The target is a peptidoglycan binding-like domain-containing protein from Flavonifractor.

Target sequence: MYDWTPIPPGGRSAALQPAQAMFLELSQVLNGPQPGPVDGRHSGTSIQNVLWLQRMLGQAQTGVLDGPLFFRLAHLHRLCRRCGGT

Starting nanobody, numbered sequentially rather than by an antibody scheme: EVQLVESGGGLVQPGGSLRLSCAASGVTVSTAAVGWFRQAPGKGREFVATHQIGGGIERTNYADSVKGRFTISRDNAGNSVYLQMNSLRAEDTAVYYCLFNELIVRDGMEVRRYWGQGTQVTVSS

Predicted complex (target, then binder):
Amino acid sequence: MYDWTPIPPGGRSAALQPAQAMFLELSQVLNGPQPGPVDGRHSGTSIQNVLWLQRMLGQAQTGVLDGPLFFRLAHLHRLCRRCGGT
Amino acid sequence: EVQLVESGGGLVQPGGSLRLSCAASGVTVSTAAVGWFRQAPGKGREFVATHQIGGGIERTNYADSVKGRFTISRDNAGNSVYLQMNSLRAEDTAVYYCLFNELIVRDGMEVRRYWGQGTQVTVSS
């Protein structure tokens, strides 16, 4: 379980990498998310994916990845693994 | 109620072309990830192609066996998805199914998959 200091746009954190990996997998099965690097850098596609998730959840579109949002992302990722098989 | 209706299948000679269509109702093509799968007799359902839009950018993915020969597209105005199949081979013989993946965020998150009934493609001399 990662200690969730919020990661703002332009930030860098190893804790971002699990989120980036989840967005990459979601980008293979959902409309909206984009494939991007899993590198811990919160720029480019990483920011756009967080904004997409915030918009889908009806939240303020800050681009900041925090603990509550990470939890929602993980939940969505689990739902897609259960539906994303053949 | 969601309905996906495939059409455009048929009998064609090797090297020929077909265009499959998938007309959707009860789900909006523009908001869904869409794709095509196929199932040959006695085999499992096999991935063929997907089309997604994210950040205003189209992305397509194809099974290696169809790359360069098949093209997936969508028509948002007509609420339809297409599969253009060129240079057909005997091994492309299968029932082809369209697939829609929809994320619904209304009272919690839900991901739903919808399949069409299928259209037969037969490639034979």
């Amino acid at each position: 379980m990662y200690d969730w200091t919020p990661i703002p746009p332009g930030g860098r954190s190893a804790a971002l990498q699990p989120a980036q990996a989840m967005f990459l997998e979601l980008s293979q099965v959902l409309n909206g998310p984009q494939p991007g690097p899993v590198d811990g850098r919160h720029s480019g596609t990483s920011i756009q994916n967080v904004l997409w998730l915030q918009r889908m959840l009806g939240q303020a579109q800050t681009g900041v990845l925090d603990g509550p949002l990470f939890f929602r992302l993980a939940h969505l990722h689990r739902l897609c693994r259960r539906c994303g098989g053949t | 109620e969601v309905q996906l209706v495939e059409s455009g299948g048929g009998l064609v000679q090797p090297g020929g072309s077909l265009r499959l269509s998938c007309a959707a109702s009860g789900v909006t093509v523009s908001t869904a990830a869409v794709g095509w799968f196929r199932q040959a007799p006695g085999k499992g359902r096999e991935f063929v192609a997907t089309h997604q839009i994210g950040g205003g950018i189209e992305r397509t993915n194809y099974a290696d066996s169809v790359k360069g020969r098949f093209t997936i597209s969508r028509d948002n105005a007509g609420n339809s998805v297409y599969l253009q199949m060129n240079s057909l081979r005997a091994e492309d013989t299968a029932v082809y199914y369209c697939l829609f993946n929809e994320l619904i965020v209304r009272d919690g998150m839900e991901v739903r998959r919808y399949w069409g009934q299928g259209t037969q493609v037969t490639v034979s001399s």

Every structure and outcome here is a computed prediction, and none has been measured in an experiment.

## Round 1: R59->N/N101->D

With R59->N/N101->D, the binder is predicted to bind more loosely. In the starting design, R59 in CDR2 hydrogen-bonds to the backbone of target S27 and P33 and rests against P35, while N101 in CDR3 hydrogen-bonds to the backbone of target V29. The variant cannot be placed reliably. Shortened reach at 59 or a new negative charge at 101 could be responsible, and the starting design remains the current lead.

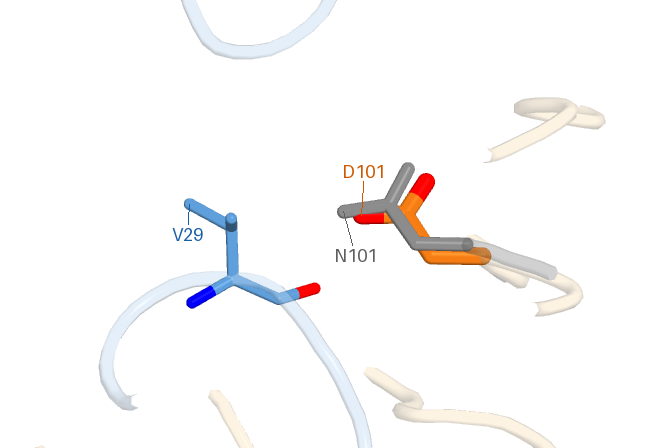
N101->D near target V29, laid onto the earlier pose, with the old side chain gray, the new one orange and target residues blue. In every panel, a dashed line is a polar contact in that particular model; the text counts only contacts that most of the models share.

## Round 2: G55->P

The G55->P variant shows a large loss of predicted affinity. G55 in CDR2 only grazes target G32 and Q34, and with proline there the model finds no dependable pose. So little contact is at stake that the likelier cause is proline's ring restricting the loop's backbone.

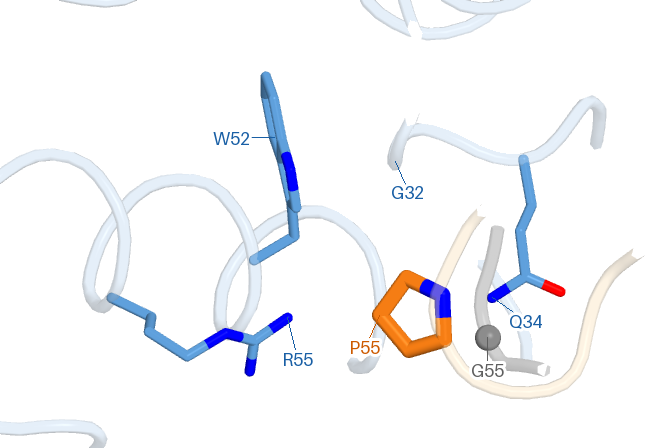
G55->P laid onto the earlier pose, with target G32, Q34, W52 and R55.

## Round 3: L103->G

When L103->G is made, predicted binding falls sharply. L103 in CDR3 sits against W52, M56 and L76, a hydrophobic patch on the target's helices. Glycine leaves no side chain to cover that patch and makes the loop more flexible, which may explain why no convincing complex emerges.

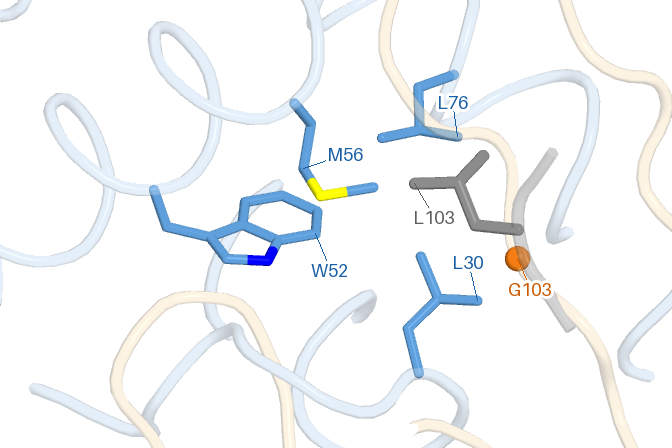
L103->G laid onto the earlier pose, with target L30, W52, M56 and L76.

## Round 4: L99->R

The L99->R form is expected to grip the target more tightly. L99 in CDR3 makes no lasting contact, whereas arginine reaches T86, the last residue of the target sequence, lying against it and hydrogen-bonding to its backbone. A long hydrogen-bond donor seems well suited to bridging this gap. Binder A32 also gains a backbone hydrogen bond to target N31, while binder A33 loses its packing there. This variant becomes the current lead.

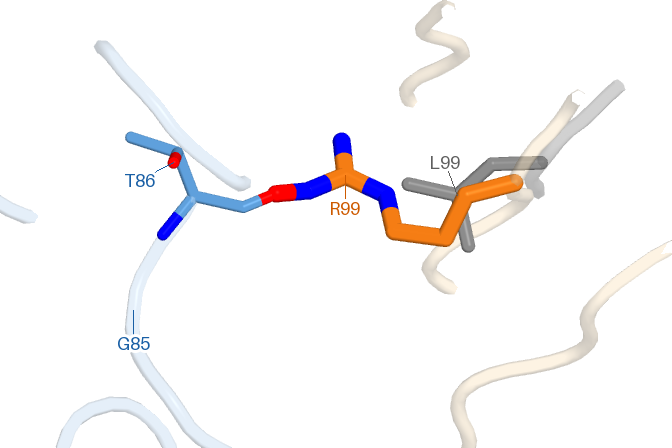
L99->R with target G85 and T86.

## Round 5: G55->F

With G55->F, the binder is predicted to bind much like the current lead. Where glycine merely brushes target G32 and Q34, phenylalanine lies against Q34, Q48 and N49, and binder G54 and R59 gain hydrogen bonds to Q34. The position evidently has room for bulk, but an aromatic ring may earn little among polar amides. The mutation is not kept.

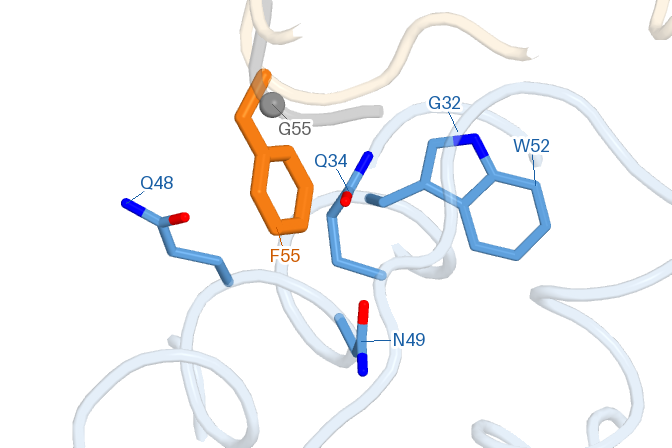
G55->F with target G32, Q34, Q48, N49 and W52.

## Round 6: T31->N

The T31->N variant leaves predicted affinity about level. Both threonine and asparagine at this CDR1 position make only glancing contact with the target's N31. A backbone hydrogen bond to that residue shifts from binder A32 to S30, apparently an even trade, and the current lead retains threonine.

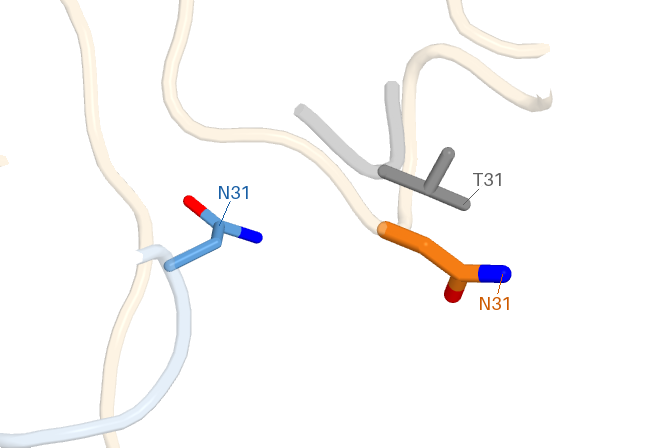
Binder T31->N beside the target's N31.

## Round 7: R99->I

When R99->I is made, predicted binding goes down. Isoleucine, like the original leucine, forms no persistent contact, so arginine's hydrogen bond and packing with target T86 disappear. Binder R59 also loses its bond to the target P33 backbone. New contacts from binder F47 to target T86 and from binder S30 to target N31 do not appear to compensate. This supports a need for length and polarity at 99, and arginine stays.

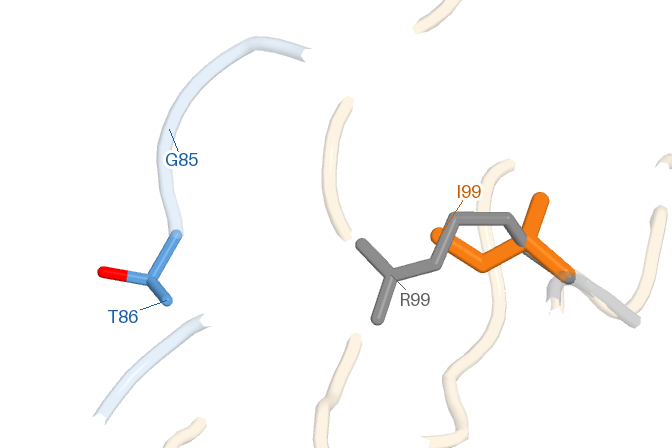
R99->I with target G85 and T86.

## Round 8: R59->F

The R59->F form has a tighter predicted grip on the target. Arginine's hydrogen bonds to the backbone of target S27 and P33 give way to phenylalanine packing against Q34 and P35, and binder T31 gains a backbone hydrogen bond to target N31. Aromatic rings pair well with proline, and this packing plausibly outweighs polar bonds that must compete with water. F59 joins R99 in the current lead.

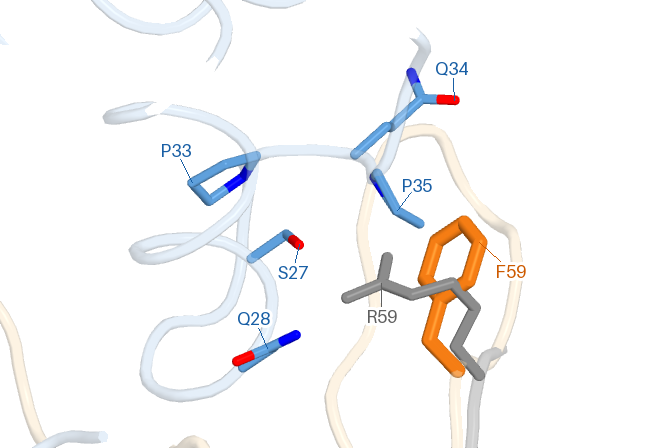
R59->F with target S27, Q28, P33, Q34 and P35.

## Round 9: F59->S/L103->I

With F59->S/L103->I, the binder is predicted to bind far more loosely. In the current lead, F59 covers target Q34 and P35, and L103 touches target L30, W52, M56 and L76. The variant has no trustworthy pose. Serine removes the ring while isoleucine reshapes a hydrophobic contact, and this round cannot apportion the loss between them.

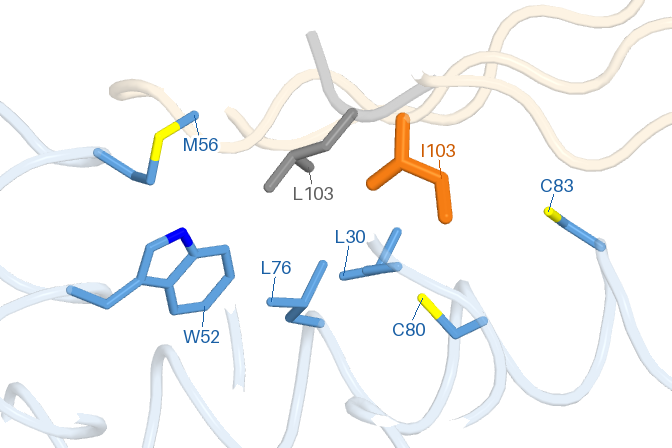
L103->I with target L30, W52, M56, L76, C80 and C83.

## Round 10: N101->V

The N101->V variant roughly matches the current lead in predicted affinity. Valine gives up asparagine's hydrogen bond to the target V29 backbone and only skims V29 and L30. Binder T31 also loses its backbone bond to target N31. Both bonds therefore seem dispensable here, although with nothing gained, asparagine is retained.

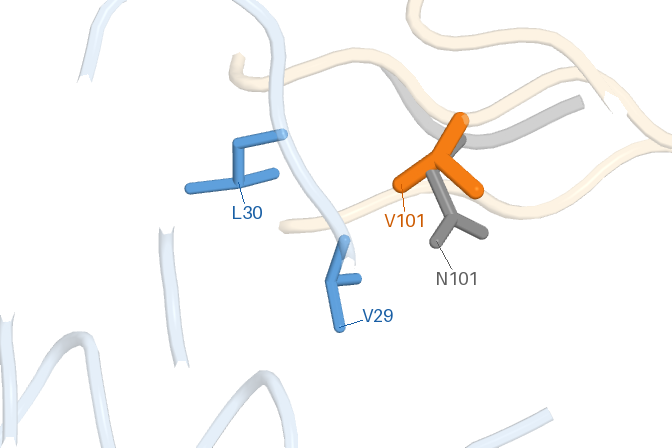
N101->V with target V29 and L30.

## Round 11: G54->H

When G54->H is made, predicted binding drops steeply. G54 in CDR2 lies lightly against target G32, P33 and Q34. Histidine presses on S27, P33, Q34 and P35 and hydrogen-bonds to the P33 backbone, but binder Q52 loses its bond to the target S27 backbone and its packing on L30. The added bulk probably unsettles the close fit between CDR2 and the target loop, at a cost the new contacts cannot repay. Glycine stays.

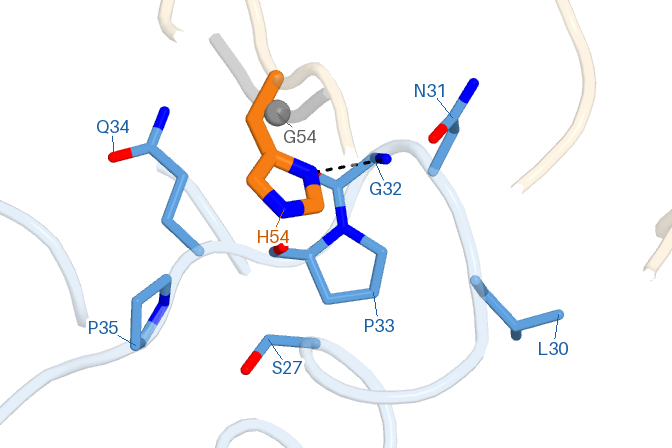
G54->H with target S27 and the loop from L30 to P35.

## Round 12: L103->Y

The L103->Y form is expected to grip the target much less tightly. Leucine fits among target L30, W52, M56 and L76, whereas the tyrosine variant yields no reliable complex. A larger, rigid ring tipped with a hydroxyl may be hard to accommodate in this nonpolar site. Taken with the glycine result, this suggests a narrow tolerance for size.

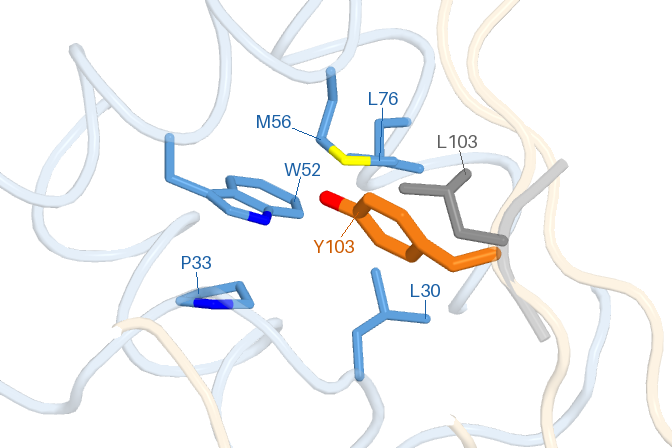
L103->Y laid onto the earlier pose, with target L30, P33, W52, M56 and L76.

## Round 13: D107->G/M109->F

With D107->G/M109->F, the binder is predicted to bind more tightly. In CDR3, D107 has no stable contact, while glycine there makes a backbone hydrogen bond to target R72. M109 lies against target L57, R72, H75 and L76, and phenylalanine exchanges H75 for L53 while keeping the rest. Glycine may let the loop turn toward R72, and the ring may fill the leucine-lined surface better, but neither mutation can be credited alone. Both enter the current lead.

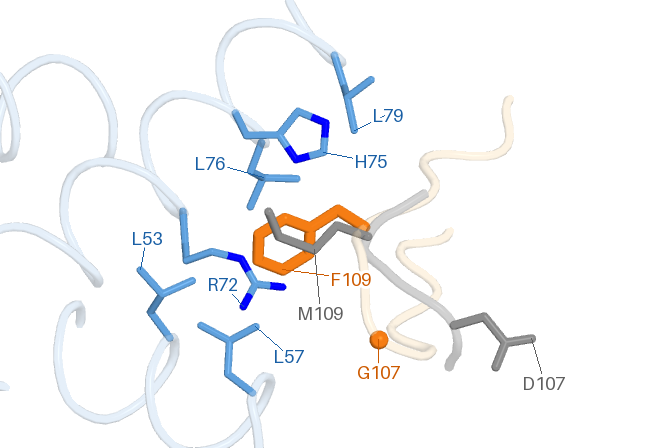
D107->G/M109->F with target L53, L57, R72, H75, L76 and L79.

## Round 14: L103->I

The L103->I variant loses predicted affinity. In the current lead, leucine touches target L30, W52 and L76, while isoleucine keeps L30 and W52 but meets M56 instead of L76. The two side chains are equal in size, so the loss points to shape, with branching nearer the backbone perhaps putting L76 out of reach. The drop is milder than in round 9, hinting that F59->S contributed there, although the backgrounds differ. Leucine stays.

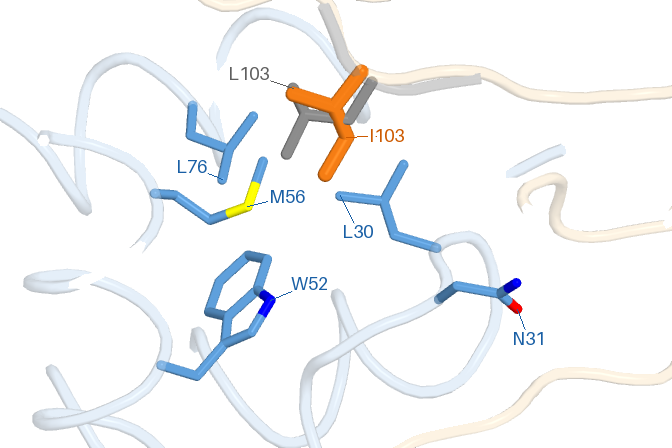
L103->I with target L30, N31, W52, M56 and L76.

## Round 15: F109->I

When F109->I is made, predicted binding declines. Phenylalanine spans target L53, L57, R72 and L76, whereas isoleucine reaches only L57 and L79, and binder G107 loses its backbone bond to R72. Hydrophobicity alone thus seems insufficient. The broad ring may both cover the helical surface and hold the neighboring backbone in place, and it remains in the current lead.

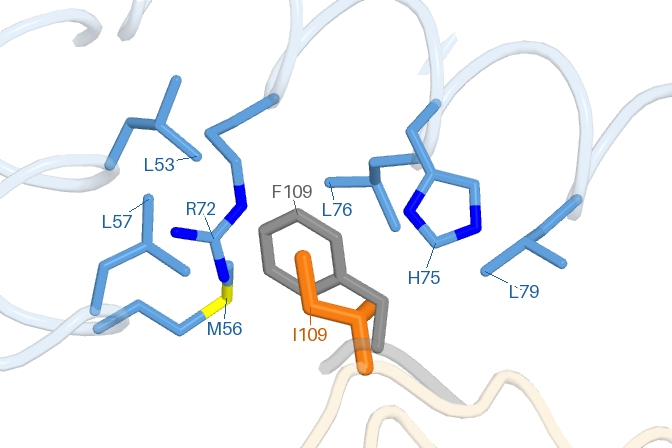
F109->I with target L53, M56, L57, R72, H75, L76 and L79.

## Round 16: L103->W/F109->R

The L103->W/F109->R form has a far weaker predicted grip. L103 normally meets target L30, W52 and L76, and F109 meets L53, L57, R72 and L76, but the variant cannot be positioned with confidence. Tryptophan may overfill the leucine site, and arginine would bring positive charge among leucines and next to target R72. Either could account for the loss, and neither is kept.

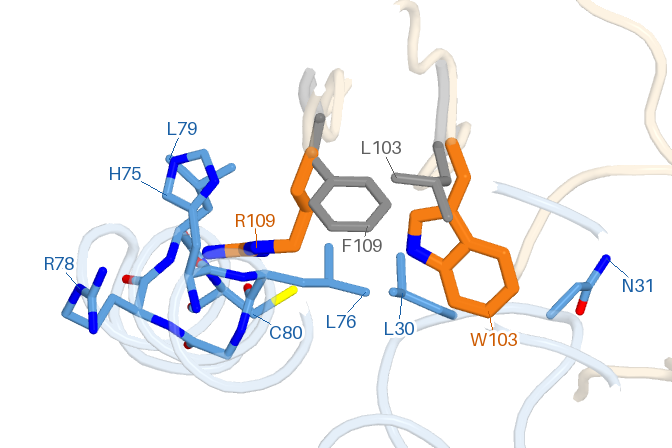
L103->W/F109->R laid onto the earlier pose, with target L30, N31 and H75 through C80.

## What the predictions favor

The best design carries R59->F/L99->R/D107->G/M109->F. It is predicted to bind far better than the starting nanobody, with a confidently modelled interface.

Final sequence: EVQLVESGGGLVQPGGSLRLSCAASGVTVSTAAVGWFRQAPGKGREFVATHQIGGGIEFTNYADSVKGRFTISRDNAGNSVYLQMNSLRAEDTAVYYCRFNELIVRGGFEVRRYWGQGTQVTVSS

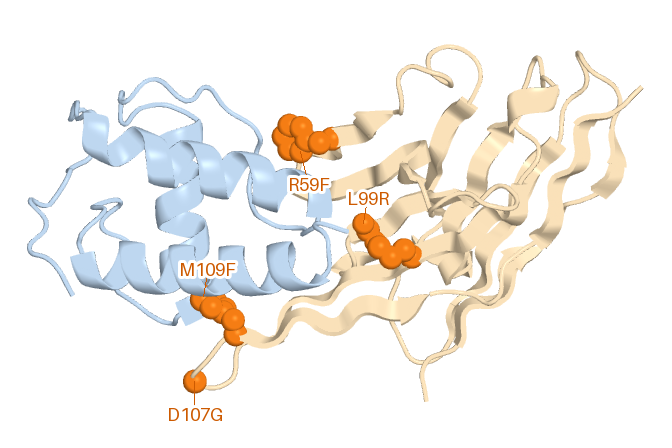
The final complex, with the target pale blue, the binder pale orange and the side chains that differ from the start as orange spheres.

On the target's helices, the predictions favor hydrophobic CDR3 side chains of the right shape: leucine at 103 against target L30, W52 and L76, and phenylalanine at 109 against L53, L57, R72 and L76, accompanied by glycine at 107. At 99, they favor arginine, which reaches target T86.

Along the target's loop, they favor an aromatic ring at binder 59 over Q34 and P35, and glycine at 54. Binder Q52 bonds to the target S27 backbone and I53 to N31 and G32, though neither is tested by mutation. Binder positions 31, 55 and 101 accept asparagine, phenylalanine and valine respectively, without predicted benefit.

The changes to avoid are proline at 55, bulk at 54, short aliphatic side chains at 99, isoleucine at 109, and smaller, larger or differently branched replacements for L103. Small polar residues at 59, aspartate at 101 and arginine at 109 are also suspect, but each appears only alongside another mutation.